Antibody mutations against a bacterial large polyvalent protein associated domain-containing protein

Target sequence: MRLNVNPLESVGDVKFGMTREEVRSIFGDAEEFKKDPDDDITTDDFGFCHVFYDEDDRCEAVEIFDAEVFIDGKQVYPIDMEKVIELLPDLEEDDIGPISYERSIGIYAPDDEMESILFGRDGYYD

Starting antibody Fv, with heavy (HC) and light (LC) chains each numbered sequentially: VH: QVQLVQSGAEVKKPGASVKVSCKAFGYRFTGYTSHWVRQAPGQGLEWVGWINPNTGKTNYAQKFQGRVTMTRDTSISTAYMELSRLRSDDTAVYYCARGYSKPGPREIWGQGTMVTVSS VL: DIQMTQSPSSVSASVGDRVTIACRASESVGLSLNWYQQRPGKAPQLLIYASKYLQSGVPSRFSGSGSGTDFTLTINSLQPEDFATYYCQQTWNKTYTFGGGTKLEIK

Here is the predicted structure of the unmutated complex.
């Protein structure tokens, strides 16, 4: 599966700000769960990704596990950590993986191998 | 490098209080929820509660409501759990643990603090 | 609070065996269920989060499945280092509940 991402705007055909129903019409059937224990809003599990919603039940982030992800025609997931840091120079290191605060991109790589990549709305990591 | 270091073992009498500390090293303390879990000798795990170190918000297991207080001091990256009106069945190892952050979990556990309640 | 029931409470198995541990929640928790391993004298370690996702560094012989109220941890080809106690934990509501544990003993 290939996904084109426009940071801060869209993940494939899903746009940040879409309703849960609109996201499900695009990505298919989902199972609900609370991924973060502090969340009052459930997360949708589509298998290849998890979708997070804000207090108004609108898409605010997408975490991708099982897809090839492209930004401006360049693959950013899955690839080597050295390559993604080179391609996304605004990534800042953290112990679970680097984060772009400006573009709301989070990488889960606690053992230096990419396991997922997250894309969020503007200000998601504020 | 990244670790949680807890205060040392304590021996208390019934009716007393205990305050256990948990100091965080090597990560942004306010970015993660801190959890407390206890384990009586030879028994299973029991969740006590959590604190959000950024906001100070807490949530406690029903069993501990009214006896437990969780606090933090962000200036020294330290979480605290205080348990009052101790009784013998509060004898346990008390663990602190770092909770989740998005995109995914990497839990870190403290070494545990033995609290013994005996007369 | 949501009650979590584990079975069996203990199991005896040999190296190379396949072991299955069950966990049942008193009400639906969706996929919000973790599995922990605790070796004697050590703090617990997360194995599986959200029912089926392996924590980084966990061997592929571990797997999790289930949703709602019924969950399973499976160890394929048991190794000597897998001698431990295993706990499930629901994370659906703001008060987290552990199962009673399953002690895995090597024959």

All structures here are computed, so every effect on binding is a prediction rather than a measurement.

1. Q: The starting design is the first template, the best design so far. Its HC Ser101, in CDR-H3, only grazes target Ile96. What does Ser101Lys do? A: It is predicted to impair binding and is dropped. The model cannot place this variant reliably, so no contacts are available to explain the loss.

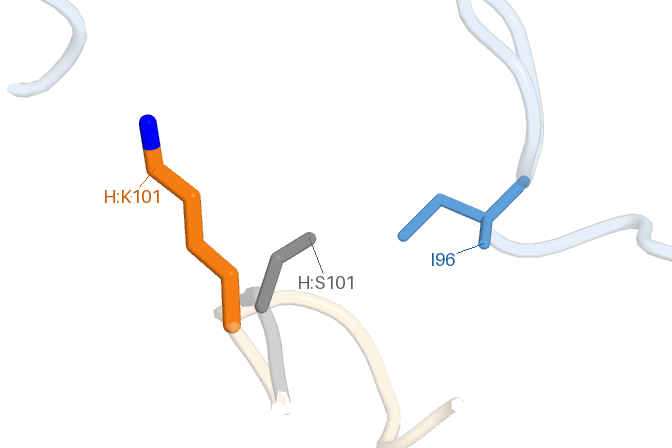
HC Ser101Lys beside target Ile96, with the old side chain gray, the new one orange and the target blue. Dashes in these pictures mark polar contacts in a single prediction; the discussion ignores those that don't recur across predictions.

2. Q: LC Ser32, in CDR-L1, hydrogen-bonds to the backbone of target Lys34. How does Ser32Trp fare? A: This variant is less likely to bind, by the model, and the template stays. Its pose is uncertain, but a bulky indole may not fit where a small hydroxyl approaches the target's main chain.

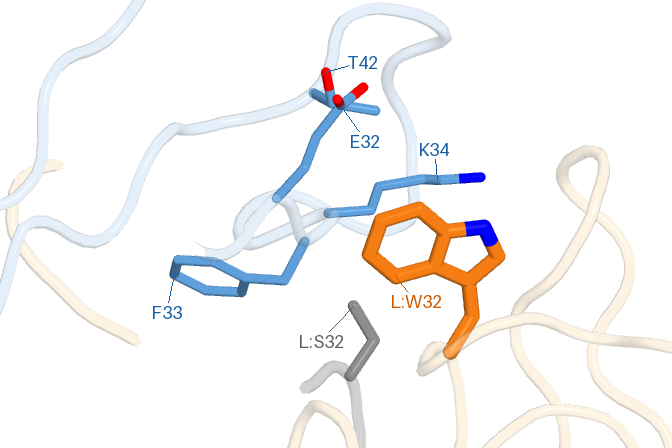
LC Ser32Trp with target Glu32, Phe33, Lys34 and Thr42.

3. Q: What if the same hydrogen-bonding serine undergoes LC Ser32Thr? A: Predicted binding is about the same, so serine remains. Threonine keeps the bond to the backbone of target Lys34 and adds packing against target Phe33 and Lys34. The shared hydroxyl probably preserves what matters, while the extra methyl brings no clear benefit.

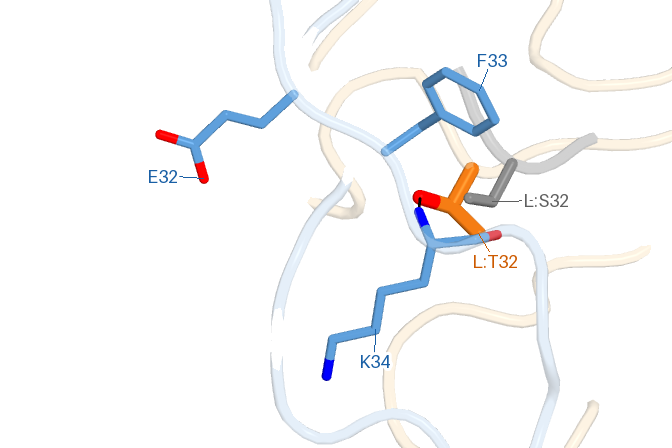
LC Ser32Thr with target Glu32, Phe33 and Lys34.

4. Q: LC Ser32Tyr replaces that serine, bonded to the backbone of target Lys34, with a phenol. What follows? A: The variant is predicted to bind worse and is set aside. No dependable pose emerges. Taken with the tryptophan and threonine results, this suggests that a hydroxyl serves here only on a small side chain.

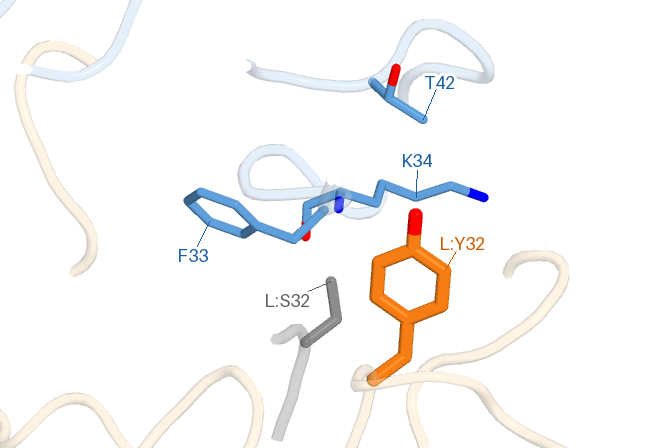
LC Ser32Tyr with target Phe33, Lys34 and Thr42.

5. Q: HC Thr33, in CDR-H1, hydrogen-bonds to target Asp38. What is the effect of Thr33Lys? A: By the model, the variant is about as likely to bind as the template, which stands. Lysine forms salt bridges with target Asp36 and Asp38, and HC Trp50 and Asn59 gain hydrogen bonds to the latter. The cost of stripping water from the charged groups may cancel their attraction.

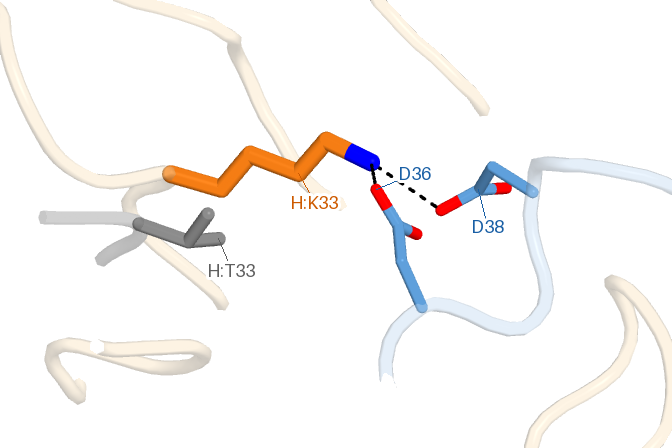
HC Thr33Lys with target Asp36 and Asp38.

6. Q: HC Gly104, in CDR-H3, lightly brushes target Glu63, Ile96 and Tyr108. What does Gly104Ile do? A: The mutation is predicted to impair binding and is not kept. The model finds no convincing arrangement for the complex. A branched side chain could crowd the target or prevent a backbone turn that glycine allows.

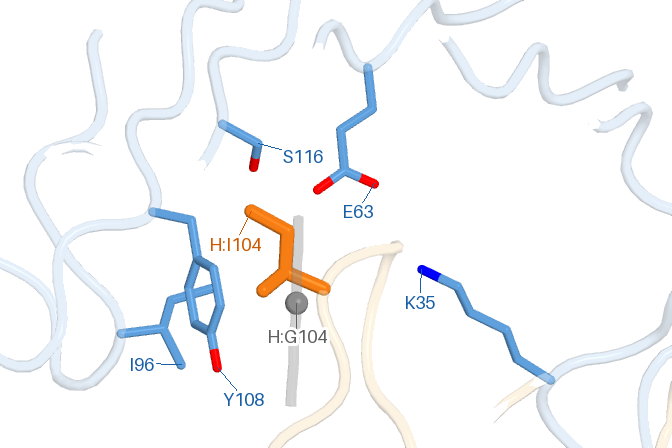
HC Gly104Ile with target Lys35, Glu63, Ile96, Tyr108 and Ser116.

7. Q: HC Tyr32, in CDR-H1, hydrogen-bonds to target Asp94. How does Tyr32Ala compare? A: Predicted binding hardly moves, and the template keeps tyrosine. Alanine makes no lasting contact, but HC Tyr27 now rests against target Asp95 and HC Lys57 pairs with target Asp38. The tyrosine's bond seems either dispensable or offset by such gains.

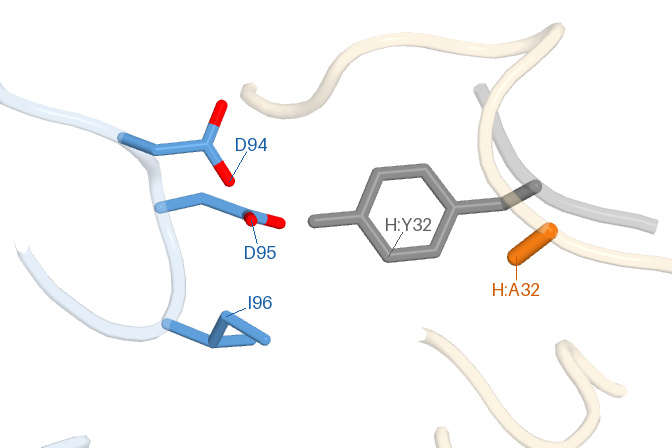
HC Tyr32Ala with target Asp94, Asp95 and Ile96.

8. Q: HC Ser101Tyr puts a ring where serine just reaches target Ile96. What happens? A: The variant is predicted to bind about as well, leaving the template unchanged. Tyrosine only skims target Ile96, Ile99 and Tyr125, while LC Trp92 loses its packing against target Phe33. Since a ring is tolerated, size alone probably does not explain the earlier lysine result.

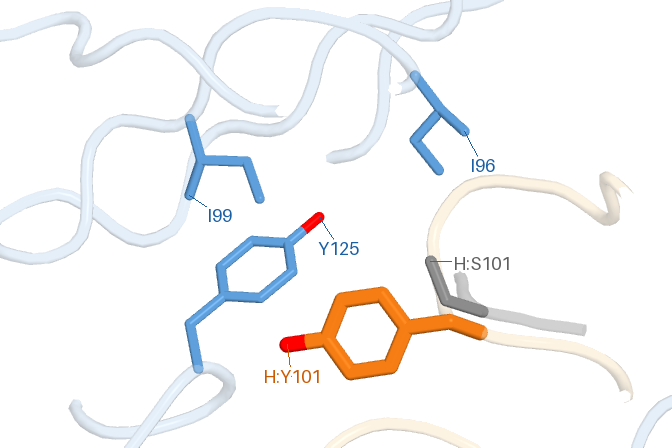
HC Ser101Tyr with target Ile96, Ile99 and Tyr125.

9. Q: HC Phe29, in CDR-H1, has no persistent contact with the target. What does Phe29Ser do? A: This variant is predicted to bind far better and becomes the template. Serine makes no steady contact either. However, neighboring HC Arg28 gains a salt bridge with target Glu92 and packing against target Tyr101, and HC Lys102 gains a backbone hydrogen bond to target Tyr125. The effect appears indirect, perhaps because removing the ring lets the loops settle differently.

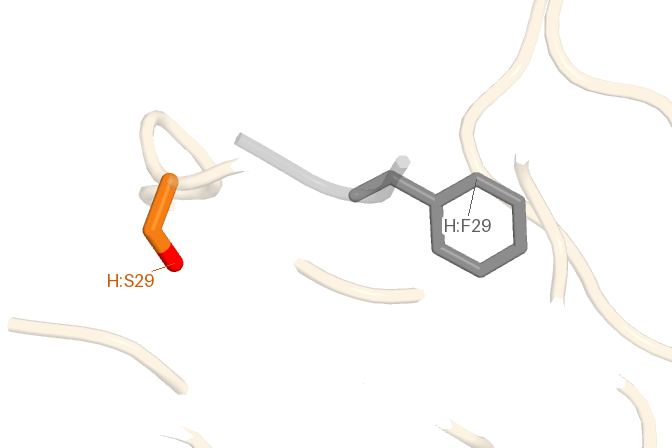
HC Phe29Ser, with the old binder laid onto the new pose and no target residue near enough to draw.

10. Q: In this template, HC Pro103 of CDR-H3 nestles against target Glu63, Gly106, Ile107, Tyr108 and Leu118. How does Pro103Ile fare? A: It is predicted to impair binding, so proline stays. Isoleucine meets target Ile96 and Ile99 instead of that strand surface. The flanking HC Lys102 and Gly104 lose their backbone hydrogen bonds to target Tyr125 and Lys35, respectively. Proline's rigid ring probably holds the loop in register.

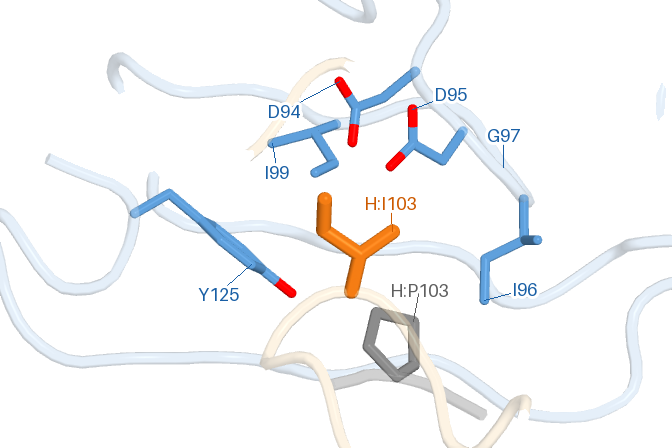
HC Pro103Ile with target Ile96, Gly97, Ile99 and Tyr125, the old binder laid onto the new pose.

11. Q: HC Gly99, early in CDR-H3, makes only glancing contact with target Asp36. What comes of Gly99Leu? A: The variant is more likely to bind, by the model, and the template is now HC Phe29Ser + Gly99Leu. Leucine lies against target Pro37, and HC Tyr27 gains packing with target Glu93 and Asp94 and a backbone hydrogen bond to target Asp95. Covering the nonpolar proline ring, along with these gains, plausibly outweighs the contacts that LC Leu31 and Lys52 lose, including those with target Asp45.

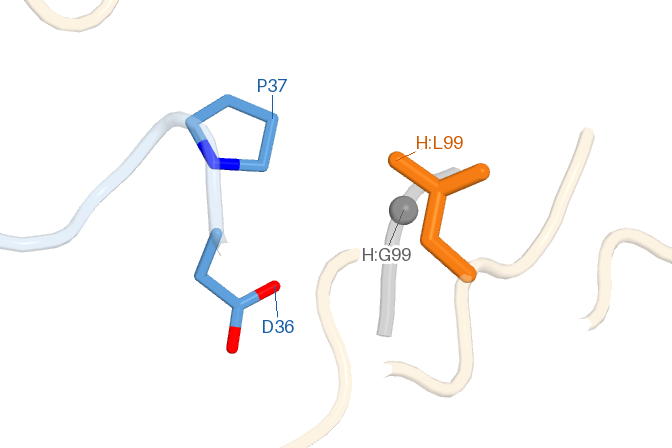
HC Gly99Leu with target Asp36 and Pro37.

12. Q: HC Ser101 now touches target Lys35, bonds to it through the backbone and hydrogen-bonds to target Asp36. What does Ser101Lys do in this setting? A: The variant is predicted to bind far worse and is discarded. Lysine merely leans on target Asp36, without serine's hydrogen bonds, and HC Lys102 loses its salt bridge with target Asp39. A long cation may sit poorly near target Lys35 and HC Lys102, which would also fit the earlier tolerance of neutral tyrosine.

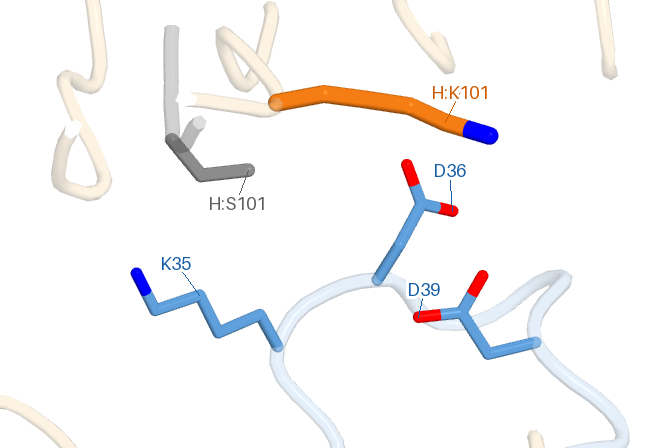
HC Ser101Lys with target Lys35, Asp36 and Asp39.

13. Q: The backbone of HC Gly104 now hydrogen-bonds to target Lys35 and Glu63. What is the effect of Gly104Arg? A: By the model, this variant is far less likely to bind, and glycine is retained. Arginine forms a salt bridge with target Glu115 and lies along target Glu63 and Tyr108. The backbone bonds disappear, though, as does packing by HC Val2 and Tyr27 on the target's Glu93 to Asp95 loop. As with isoleucine, an added side chain seems to disturb a close fit.

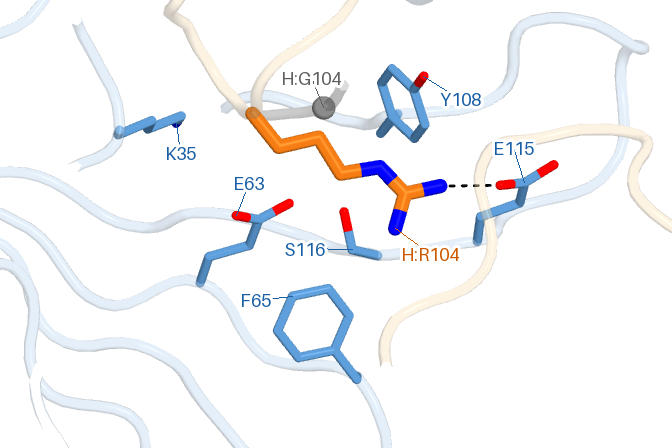
HC Gly104Arg with target Lys35, Glu63, Tyr108 and Glu115.

14. Q: HC Pro105, in CDR-H3, makes a backbone hydrogen bond to target Tyr108. How does Pro105Phe compare? A: The mutation is predicted to impair binding severely, and the template stands. With no trustworthy pose, the cause is uncertain. The loop may need proline's constraint or lack room for a phenyl ring.

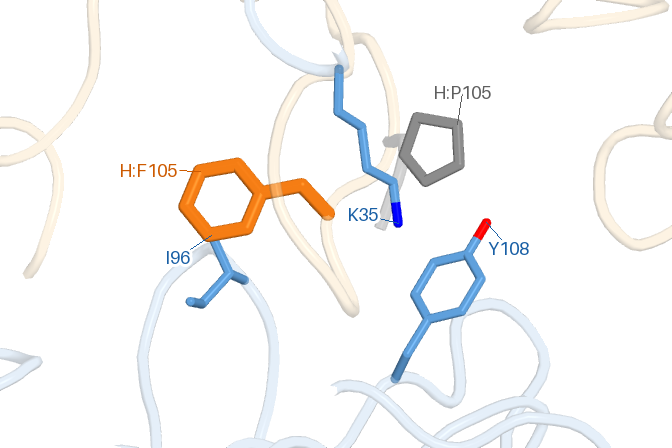
HC Pro105Phe laid onto the earlier design's pose, with target Lys35, Ile96 and Tyr108.

15. Q: With HC Leu99 in place, HC Pro103 still sits on target Glu63, Gly106, Ile107, Tyr108 and Leu118. What does Pro103Ile do here? A: This variant is predicted to bind far worse and is not adopted. Isoleucine contacts target Ile96, Ile99, Tyr108 and Tyr125, giving up most of proline's partners, and HC Tyr27 loses its hold on target Glu93 to Asp95. A changed loop shape may shift the antibody more widely.

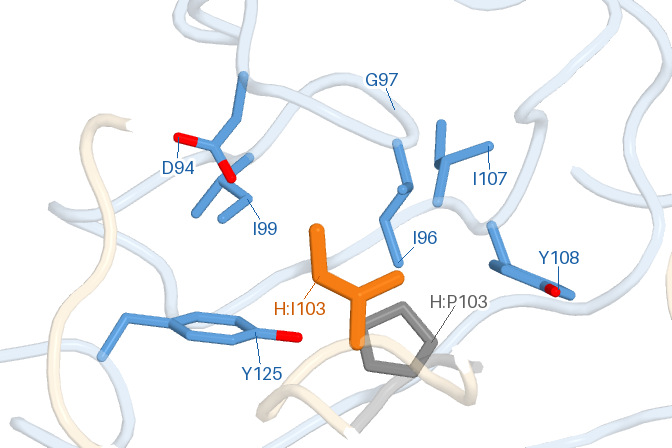
HC Pro103Ile with target Ile96, Ile99, Tyr108 and Tyr125.

16. Q: HC Pro103Leu offers the same strand surface, around target Tyr108, a side chain branched farther from the backbone. What follows? A: Binding is far less likely, by the model, so proline remains. Leucine keeps target Gly106, Ile107 and Tyr108 and adds target Ile96, Gly97 and Ile99, but misses target Glu63 and Leu118. The HC Tyr27 contacts vanish again. Hydrophobic contact apparently cannot substitute for proline's shape.

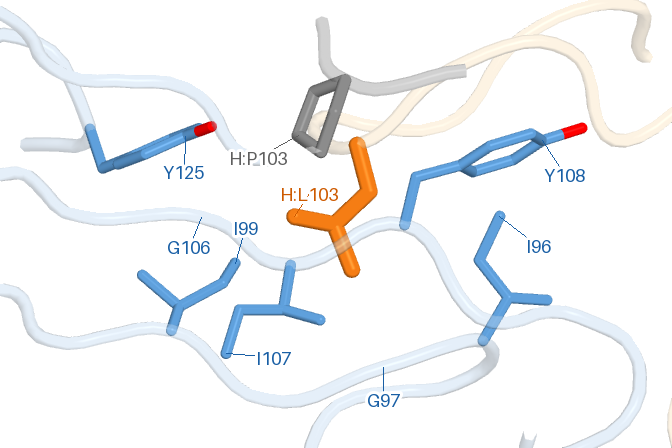
HC Pro103Leu with target Ile96, Ile99, Gly106, Ile107 and Tyr108.

The best design overall is HC Phe29Ser + Gly99Leu. It is predicted to bind far better than the start, with moderate confidence in its modeled interface.

Final sequence: VH: QVQLVQSGAEVKKPGASVKVSCKAFGYRSTGYTSHWVRQAPGQGLEWVGWINPNTGKTNYAQKFQGRVTMTRDTSISTAYMELSRLRSDDTAVYYCARLYSKPGPREIWGQGTMVTVSS VL: DIQMTQSPSSVSASVGDRVTIACRASESVGLSLNWYQQRPGKAPQLLIYASKYLQSGVPSRFSGSGSGTDFTLTINSLQPEDFATYYCQQTWNKTYTFGGGTKLEIK

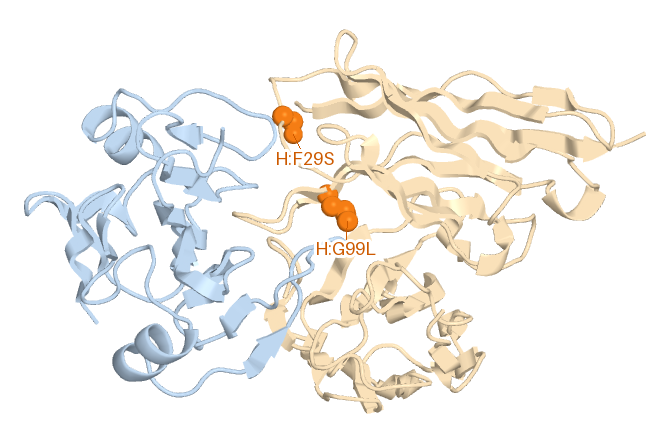
The final complex, with the target pale blue, the binder pale orange and the side chains from HC Phe29Ser + Gly99Leu as orange spheres.

The predictions favor a CDR-H3 that fits this target closely. It has nonpolar HC Leu99 on target Pro37, small polar HC Ser101 bonding to target Lys35 and Asp36, and cationic HC Lys102 paired with target Asp39. HC Pro103, Gly104 and Pro105 supply the shape and backbone bonds that suit the strands around target Glu63 and Tyr108. In CDR-H1, serine is favored over phenylalanine at HC position 29, apparently indirectly, while aromatic HC Tyr27 lies on the target's Glu93 to Asp95 loop. LC position 32 suits a small hydroxyl residue that can reach the backbone of target Lys34.

The predictions argue against aromatic bulk at LC position 32, lysine at HC position 101 and larger replacements in the HC Pro103 to Pro105 segment. Although the site is acidic, no added lysine or arginine is predicted to improve binding, even when it forms new salt bridges.